A nanobody against Treponema DNA-deoxyinosine glycosylase

The starting design is a 115-residue nanobody that meets its target, a DNA-deoxyinosine glycosylase from Treponema, with all three CDR loops.

Target: MHVIHDIGPVWNTESRILFLGTMPSPASRLAGFYYIHPRNRFWPVMEKIFGVTLPSVNERRAFLLQNNIALWDVLCGCDIDGAQDSSIKNAVPNNFTQILNESKISRIFCTGKTALLLYEKLCAKNYSVPYEGLPSTSPANASWTLEKLCEEYRKKIFADAFH

Starting design: QVQLVESGGGLVQAGGSLRLSCAASGFSIRYAILAWYRQAPGKEREWVAAIKGETGETKYADSVKGRFTISRDNAKNTVYLQMNSLKPEDTAVYYCYVKGVGEYWGQGTQVTVSA

Predicted starting complex, target first:
């Protein structure tokens, strides 16, 4: 099935880090916001490591902007079978020029192996901002418990220079 | 909404002590880098001390080493600066700084050390 990413990024001129998944799930595309699937751990991870409660789309959007976090995906279009990243064909990347040039984003985190590989293949040579992988928060990534996800996300996103 | 609220500044005689506090809200300090900066009249803002929220590891500027102690209380979401053996050259506006994902500054609190 061919799908188009039409949610748009969450960012502003003060954003400092950018999370990229591969493509929004069917539930997220239907709802018009990121990581809406009830079993996705992205919002539970953010709640735990930031010590906040994020029950609504409005609160999630405000949280991202207040905490200088940008959110998007690697792809703007592809052929995909449900939410299965392994089925992705005919991938078309987003253009990150505006979001990177008009913000303070200095680190990119690709959530999941497929997002990392696609960013590296399709995008990385066009941009100078450093990037690295994080484990997927998808329920399909079952070996990564919420606790493990929290530890890895915390370690990576707060690992700046002392001082 | 992220806020940093500083308190504890004031006027003190040389040799005296003050304890500055900075209470954070809307953001957990547990995994942040926390610091104090100061700015004397006509001078650039300078770093004073830093602490890692998670580990408690600290660093100090040479000018305050042995006299100042930075600490934090993760349960109260608060960072402190204990300032002992104060000197007139410590007179400045002291700013709380928190670096999590982004950077946040407090409004500043005045410390004045009289001879």
């Amino acid at each position: 099935m061919h799908v188009i990413h039409d949610i748009g990024p969450v960012w502003n001129t003060e954003s400092r880090i950018l999370f990229l998944g591969t493509m929004p799930s069917p539930a997220s595309r239907l709802a018009g916001f990121y990581y809406i699937h009830p079993r996705n751990r992205f919002w539970p991870v953010m709640e735990k490591i930031f010590g906040v409660t994020l029950p609504s789309v409005n609160e999630r959007r405000a949280f991202l902007l207040q905490n200088n976090i940008a959110l998007w995906d690697v792809l703007c279009g592809c052929d995909i079978d449900g939410a299965q990243d392994s089925s992705i064909k005919n991938a078309v990347p987003n253009n990150f020029t505006q979001i990177l040039n008009e913000s303070k984003i200095s680190r990119i985190f690709c959530t999941g192996k497929t997002a990392l590989l696609l960013y590296e293949k399709l995008c990385a040579k066009n941009y100078s901002v450093p990037y690295e992988g994080l484990p997927s928060t998808s329920p399909a990534n079952a070996s990564w418990t919420l606790e493990k996800l929290c530890e890895e996300y915390r370690k990576k996103i707060f690992a700046d220079a002392f001082h | 909404q992220v806020q940093l609220v500083e308190s504890g500044g004031g006027l003190v005689q040389a040799g005296g002590s003050l304890r500055l506090s900075c209470a954070a809200s809307g953001f957990s300090i547990r995994y942040a880098i926390l610091a104090w900066y100061r700015q004397a009249p006509g001078k650039e803002r300078e770093w004073v001390a830093a602490i890692k929220g998670e580990t408690g590891e600290t660093k100090y500027a040479d000018s305050v080493k042995g006299r100042f102690t930075i600490s934090r209380d993760n349960a109260k979401n608060t960072v402190y600066l204990q300032m002992n053996s104060l000197k007139p050259e410590d007179t400045a506006v002291y700013y709380c700084y928190v670096k999590g994902v982004g950077e946040y500054w407090g409004q500043g609190t005045q410390v004045t050390v009289s001879a």

Numbering runs sequentially along each chain and follows no antibody scheme. In CDR1, Ser28 rests on target Phe50, and Tyr31 on target Ile49, Arg154 and Phe158. Binder Ile33, Ala50, Lys52 and Lys59 gather around target Phe162, while binder Glu54 forms a salt bridge with target Arg154. In CDR3, Val101 meets a largely hydrophobic patch, and Tyr104 hydrogen-bonds to the backbone of target Gln66.

All structures and outcomes here are computed predictions, and real binding may differ. Each design is compared with the best so far, the parent sequence, and only improvements are carried forward.

1. Is F27V/S28Y/I33N harmful or helpful to the complex? Result: Predicted to be harmful. No reliable pose emerges. Polar asparagine may poorly replace Ile33 against target Ala161 and Phe162, but any of the three substitutions could be responsible.

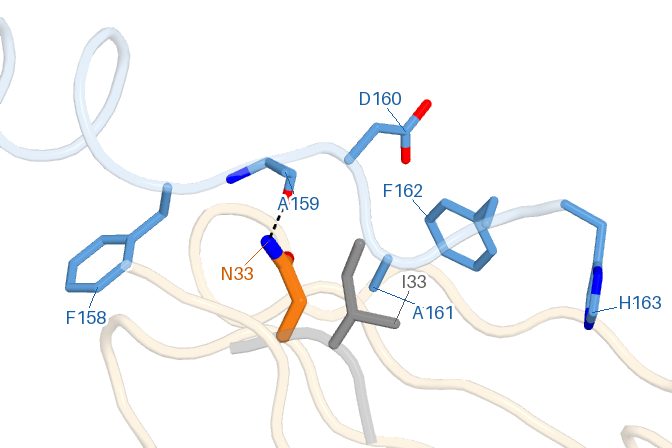
I33N near target Ala161 and Phe162, with the old side chain gray, the new one orange and target residues blue. Each close-up shows one of several predicted models, with close polar atoms joined by dashes; some don't hold up in repeat predictions, and the text doesn't count them.

2. What does K99H do to affinity? Result: Predicted affinity decreases. Binder Lys99 has no consistent target contact and the variant cannot be placed reliably, so contacts do not explain the loss.

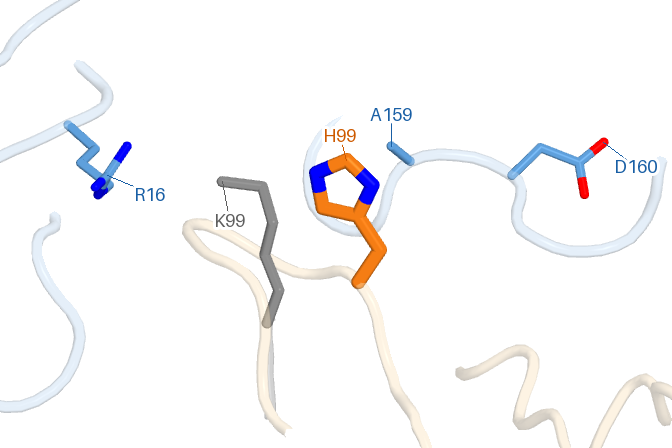
K99H near target Arg16, Ala159 and Asp160.

3. Should E54D/E57D/G100N be considered a gain-of-binding variant? Result: No, it is expected to lose binding. The shorter aspartate at binder position 54 might strain the salt bridge to target Arg154, but the pose is uncertain and the substitutions cannot be separated.

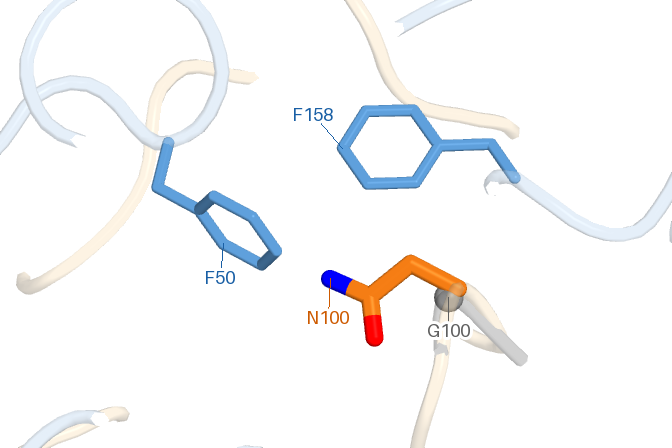
G100N near target Phe50 and Phe158.

4. Does V101W compromise recognition of the target? Result: Yes, modelled recognition is compromised. Binder Val101 sits against target Ile17, Phe50, Asn68 and Phe158. Tryptophan yields no dependable pose and is plausibly too bulky for this site.

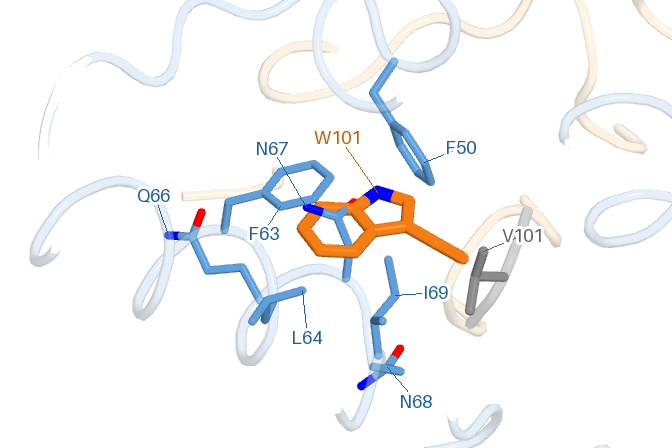
V101W laid onto the parent's pose, near target Phe50, Asn68 and Ile69.

5. Is binding impaired by V101T? Result: Yes, predicted binding is impaired. Threonine keeps valine's shape but trades a methyl for a hydroxyl. Its placement is unresolved, though burying a polar group among these hydrophobic residues would probably be costly.

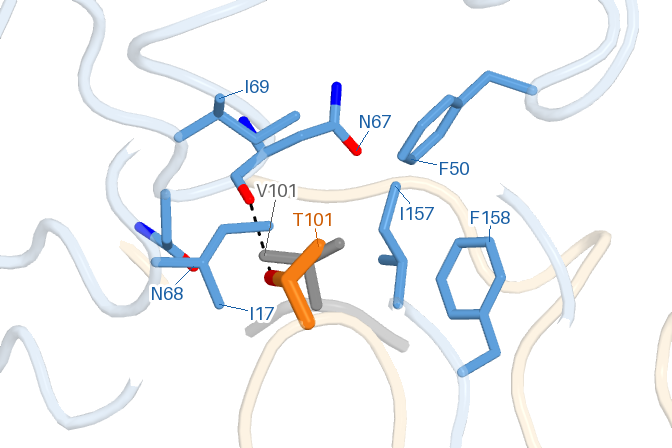
V101T near target Ile17, Phe50 and Phe158.

6. Is complex formation favoured or disfavoured by I33L? Result: Neither; the prediction is about the same. Leucine may substitute for isoleucine against target Ala161 and Phe162, though the pose is too uncertain to tell. The parent sequence keeps Ile33.

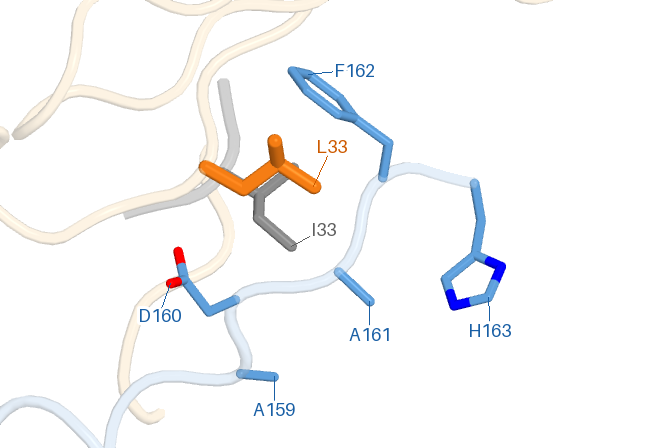
I33L near target Ala161 and Phe162.

7. Does G26L/T58D/G102T harm or help the complex? Result: It is predicted to harm it. All three original residues only graze the target, and the variant has no convincing pose, so the cause remains open.

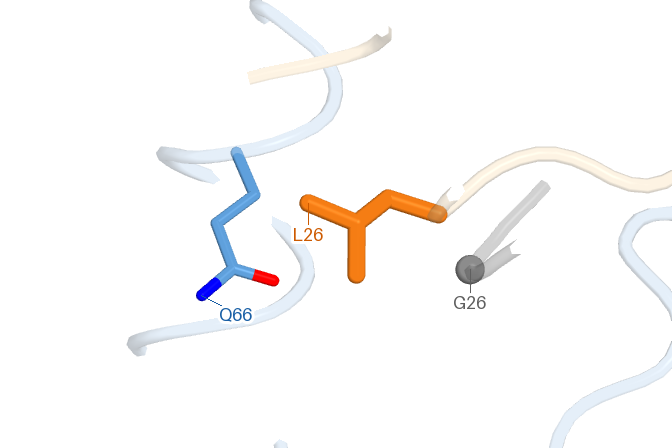
G26L near target Gln66.

8. How does V101I affect affinity? Result: Computed affinity increases. Isoleucine keeps valine's contacts and also reaches target Ile69 and Ile157, suggesting that one extra carbon fills spare hydrophobic space. V101I enters the parent sequence.

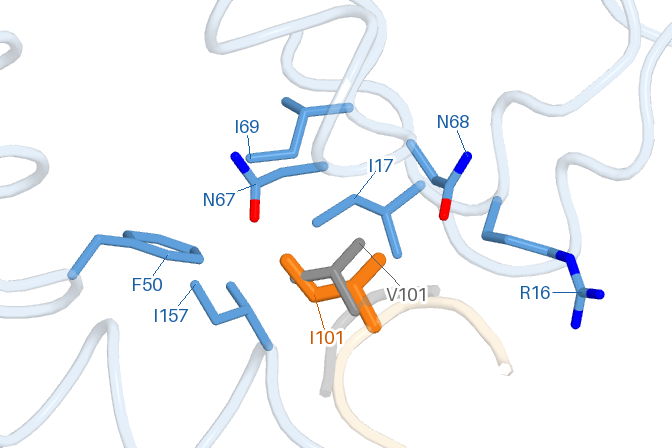
V101I near target Ile17, Phe50, Ile69 and Ile157.

9. Is F27R a gain-of-binding substitution? Result: No, it loses predicted binding. Binder Phe27 merely brushes target Asn67, and the arginine variant cannot be positioned with confidence, leaving no clear structural explanation.

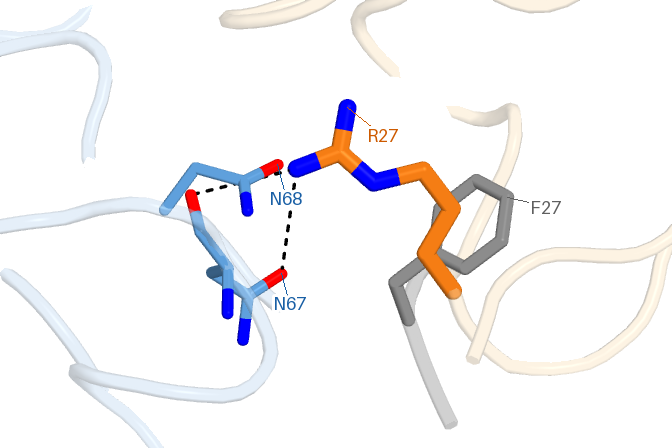
F27R near target Asn67 and Asn68.

10. Does E54N compromise recognition? Result: Yes, in the prediction. Neutral asparagine loses the salt bridge to target Arg154 and finds no lasting partner, while binder Ile101 loses target Ile157. The negative charge appears to matter.

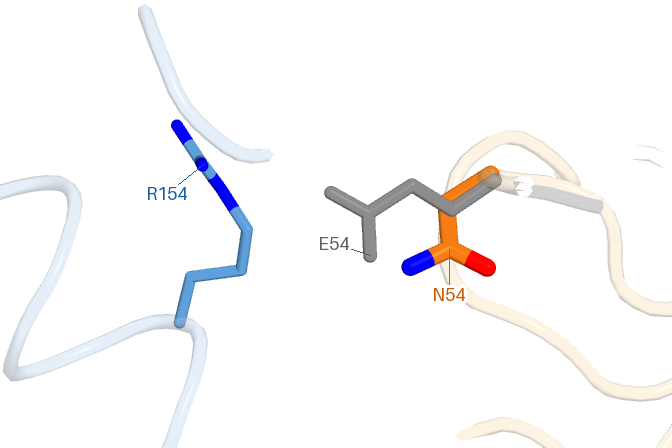
E54N near target Arg154.

11. Is binding impaired by Y31H/E57P/I101V? Result: Yes, predicted binding is severely impaired. The substitutions alter residues touching target Ile49, Phe158 and Phe162, among others, and no trustworthy pose remains. Proline might distort CDR2, but its effect is not isolated.

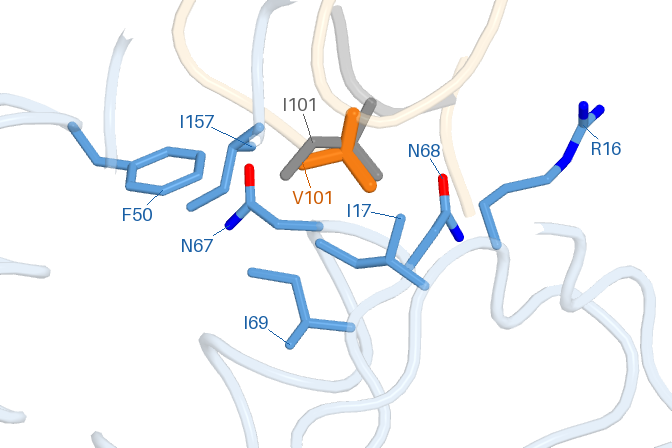
I101V near target Ile17, Ile69 and Ile157.

12. Does G102K favour or disfavour complex formation? Result: Formation is strongly disfavoured in the model. Binder Gly102 lightly touches target Arg16 and Asn68. The new pose is uncertain, but lysine could crowd the loop or repel that arginine.

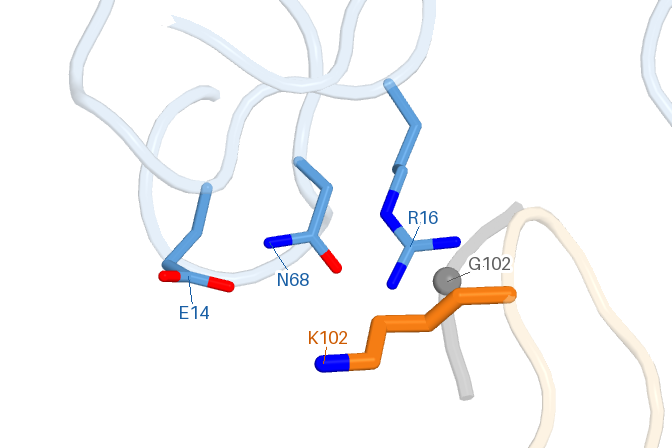
G102K near target Glu14, Arg16 and Asn68.

13. Is Y104S harmful or helpful? Result: Predicted to be very harmful. Binder Tyr104 hydrogen-bonds to target Asn68 and the backbone of target Gln66. Serine, which gives no reliable pose, is probably too small to cover this surface.

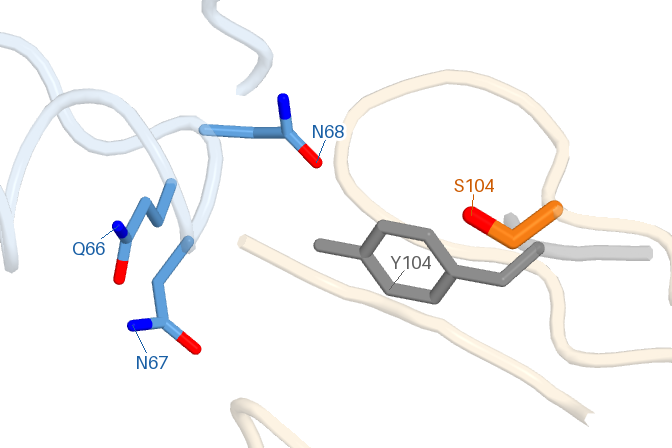
Y104S laid onto the parent's pose, near target Gln66, Asn67 and Asn68.

14. What is the effect of G26F/Y31P/I101V on affinity? Result: Predicted affinity increases. Binder Pro31 keeps target Ile49 and Phe158 and exchanges Arg154 for Phe50. Binder Phe26 only skims the surface, and Val101 retains just target Ile17 and Phe158. Elsewhere, the backbone of binder Ser28 gains a hydrogen bond to target Asn67, binder Arg30 meets target Gly51, and binder Tyr104 meets target Arg16. CDR1 may be better seated, though no single substitution can be credited. All three enter the parent sequence.

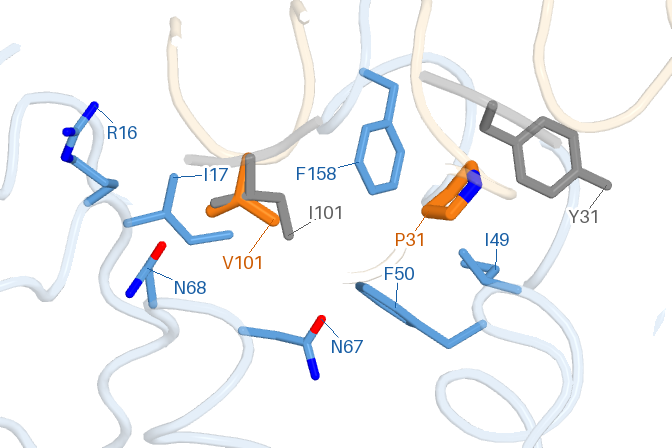
I101V and Y31P near target Ile17, Ile49, Phe50 and Phe158.

15. Should F27R be considered a gain-of-binding substitution in this parent sequence? Result: Yes, the predicted gain is large. Where phenylalanine grazes the surface, Arg27 lies against target Val52, Phe63 and Gln66, and its backbone hydrogen-bonds to target Asn67. Binder Gln1 meets target Glu14, while binder Gln3 and Ser28 gain hydrogen bonds to target Asn68 and the Phe50 backbone, respectively. The contrast with design 9 suggests that the altered loop now lets arginine's long side chain lie along the target. F27R is kept.

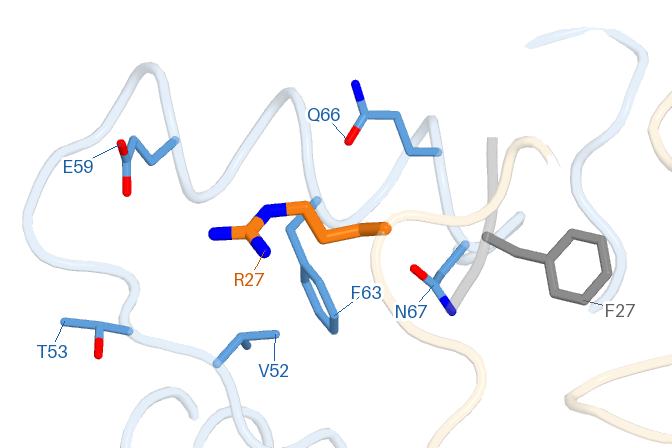
F27R, with the old binder laid onto the new pose, near target Val52, Phe63, Gln66 and Asn67.

16. Does P31Y compromise recognition? Result: Yes, modelled recognition suffers greatly. Tyrosine regains target Arg154 but gives up Phe50. Binder Arg27 loses target Phe63, and both hydrogen bonds just gained by binder Gln3 and Ser28 disappear. New contacts from binder Ile33 to target Ala161 and binder Val101 to target Phe50 do not compensate. This reversal isolates the value of proline, which may hold CDR1 in shape.

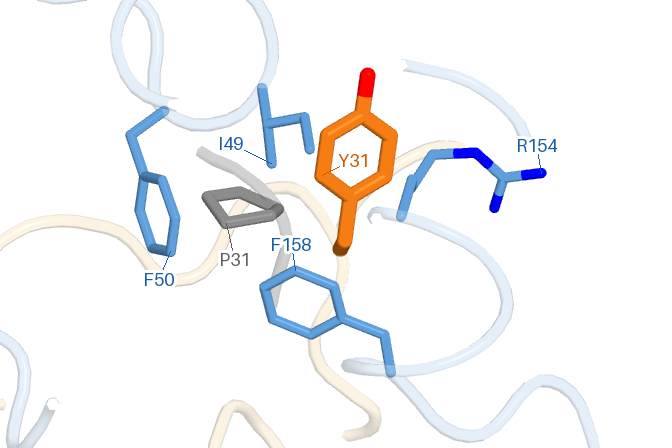
P31Y near target Ile49, Phe50, Arg154 and Phe158.

17. Is binding impaired by Y104F? Result: Not at all; predicted binding is enhanced. The ring still rests on target Arg16 and Asn68, although binder positions 104 and 3 both lose hydrogen bonds to Asn68. These contacts do not explain the gain, but alongside Y104S they suggest that the ring matters more than the hydroxyl. Y104F is kept.

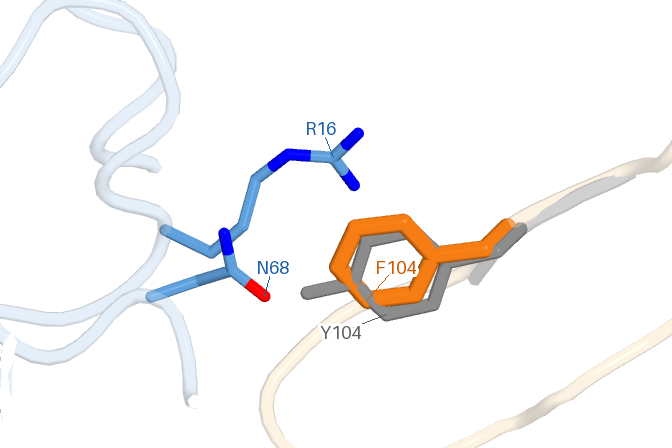
Y104F near target Arg16 and Asn68.

18. Is complex formation favoured or disfavoured by I51V/K59Y/G100Y? Result: Predicted to be strongly disfavoured. Binder Lys59 lies against target Phe162, while binder Ile51 and Gly100 make only glancing contacts. Either tyrosine could crowd the interface, but without a credible pose or separate variants this remains conjecture.

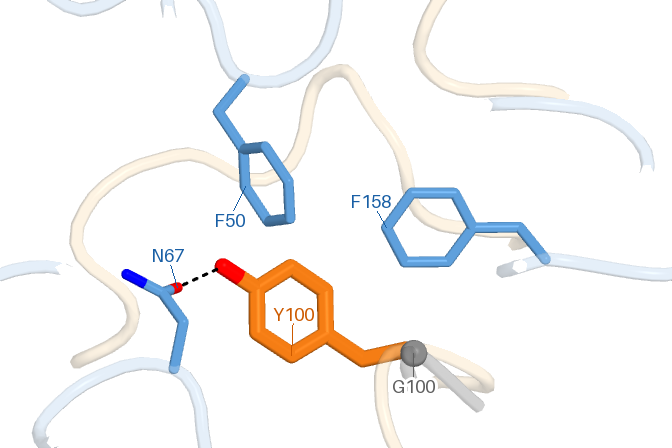
G100Y near target Phe50, Asn67 and Phe158.

The best overall is design 17, which carries G26F/F27R/Y31P/Y104F. It is predicted to be far better than the starting design, with a confidently modelled interface.

Final design: QVQLVESGGGLVQAGGSLRLSCAASFRSIRPAILAWYRQAPGKEREWVAAIKGETGETKYADSVKGRFTISRDNAKNTVYLQMNSLKPEDTAVYYCYVKGVGEFWGQGTQVTVSA

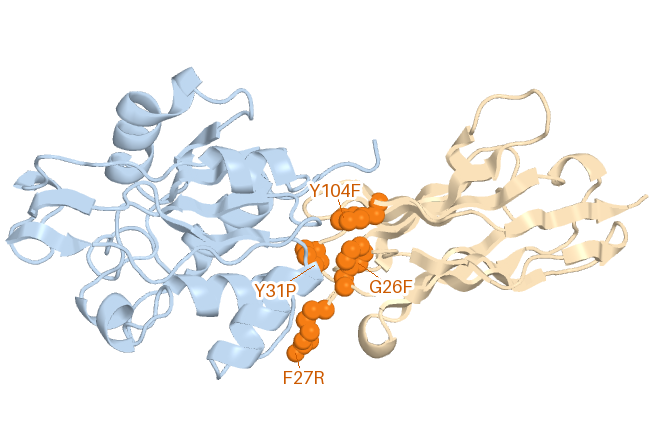
The whole final complex, with the target pale blue, the binder pale orange and side chains that differ from the start as orange spheres.

What does this target want from a binder? The predictions favour compact hydrophobic side chains around target Phe50 and Phe158: proline at binder position 31 and valine or isoleucine at 101. Isoleucine does better in the starting background but is untested in the final one. Binder Arg27 is favoured against target Val52, Phe63 and Gln66, though only in the background containing Phe26 and Pro31, with binder Ser28 supplying hydrogen bonds alongside.

They also favour an aromatic ring, preferably phenylalanine, at binder position 104, glutamate at 54 to pair with target Arg154, and an aliphatic residue at 33 beside target Phe162. They disfavour a bulky or polar residue at binder position 101, serine at 104, histidine at 99 and lysine at 102. Every design that replaces binder Gly100 or Gly102 fares worse, mostly alongside other substitutions, so keeping both glycines is the cautious choice.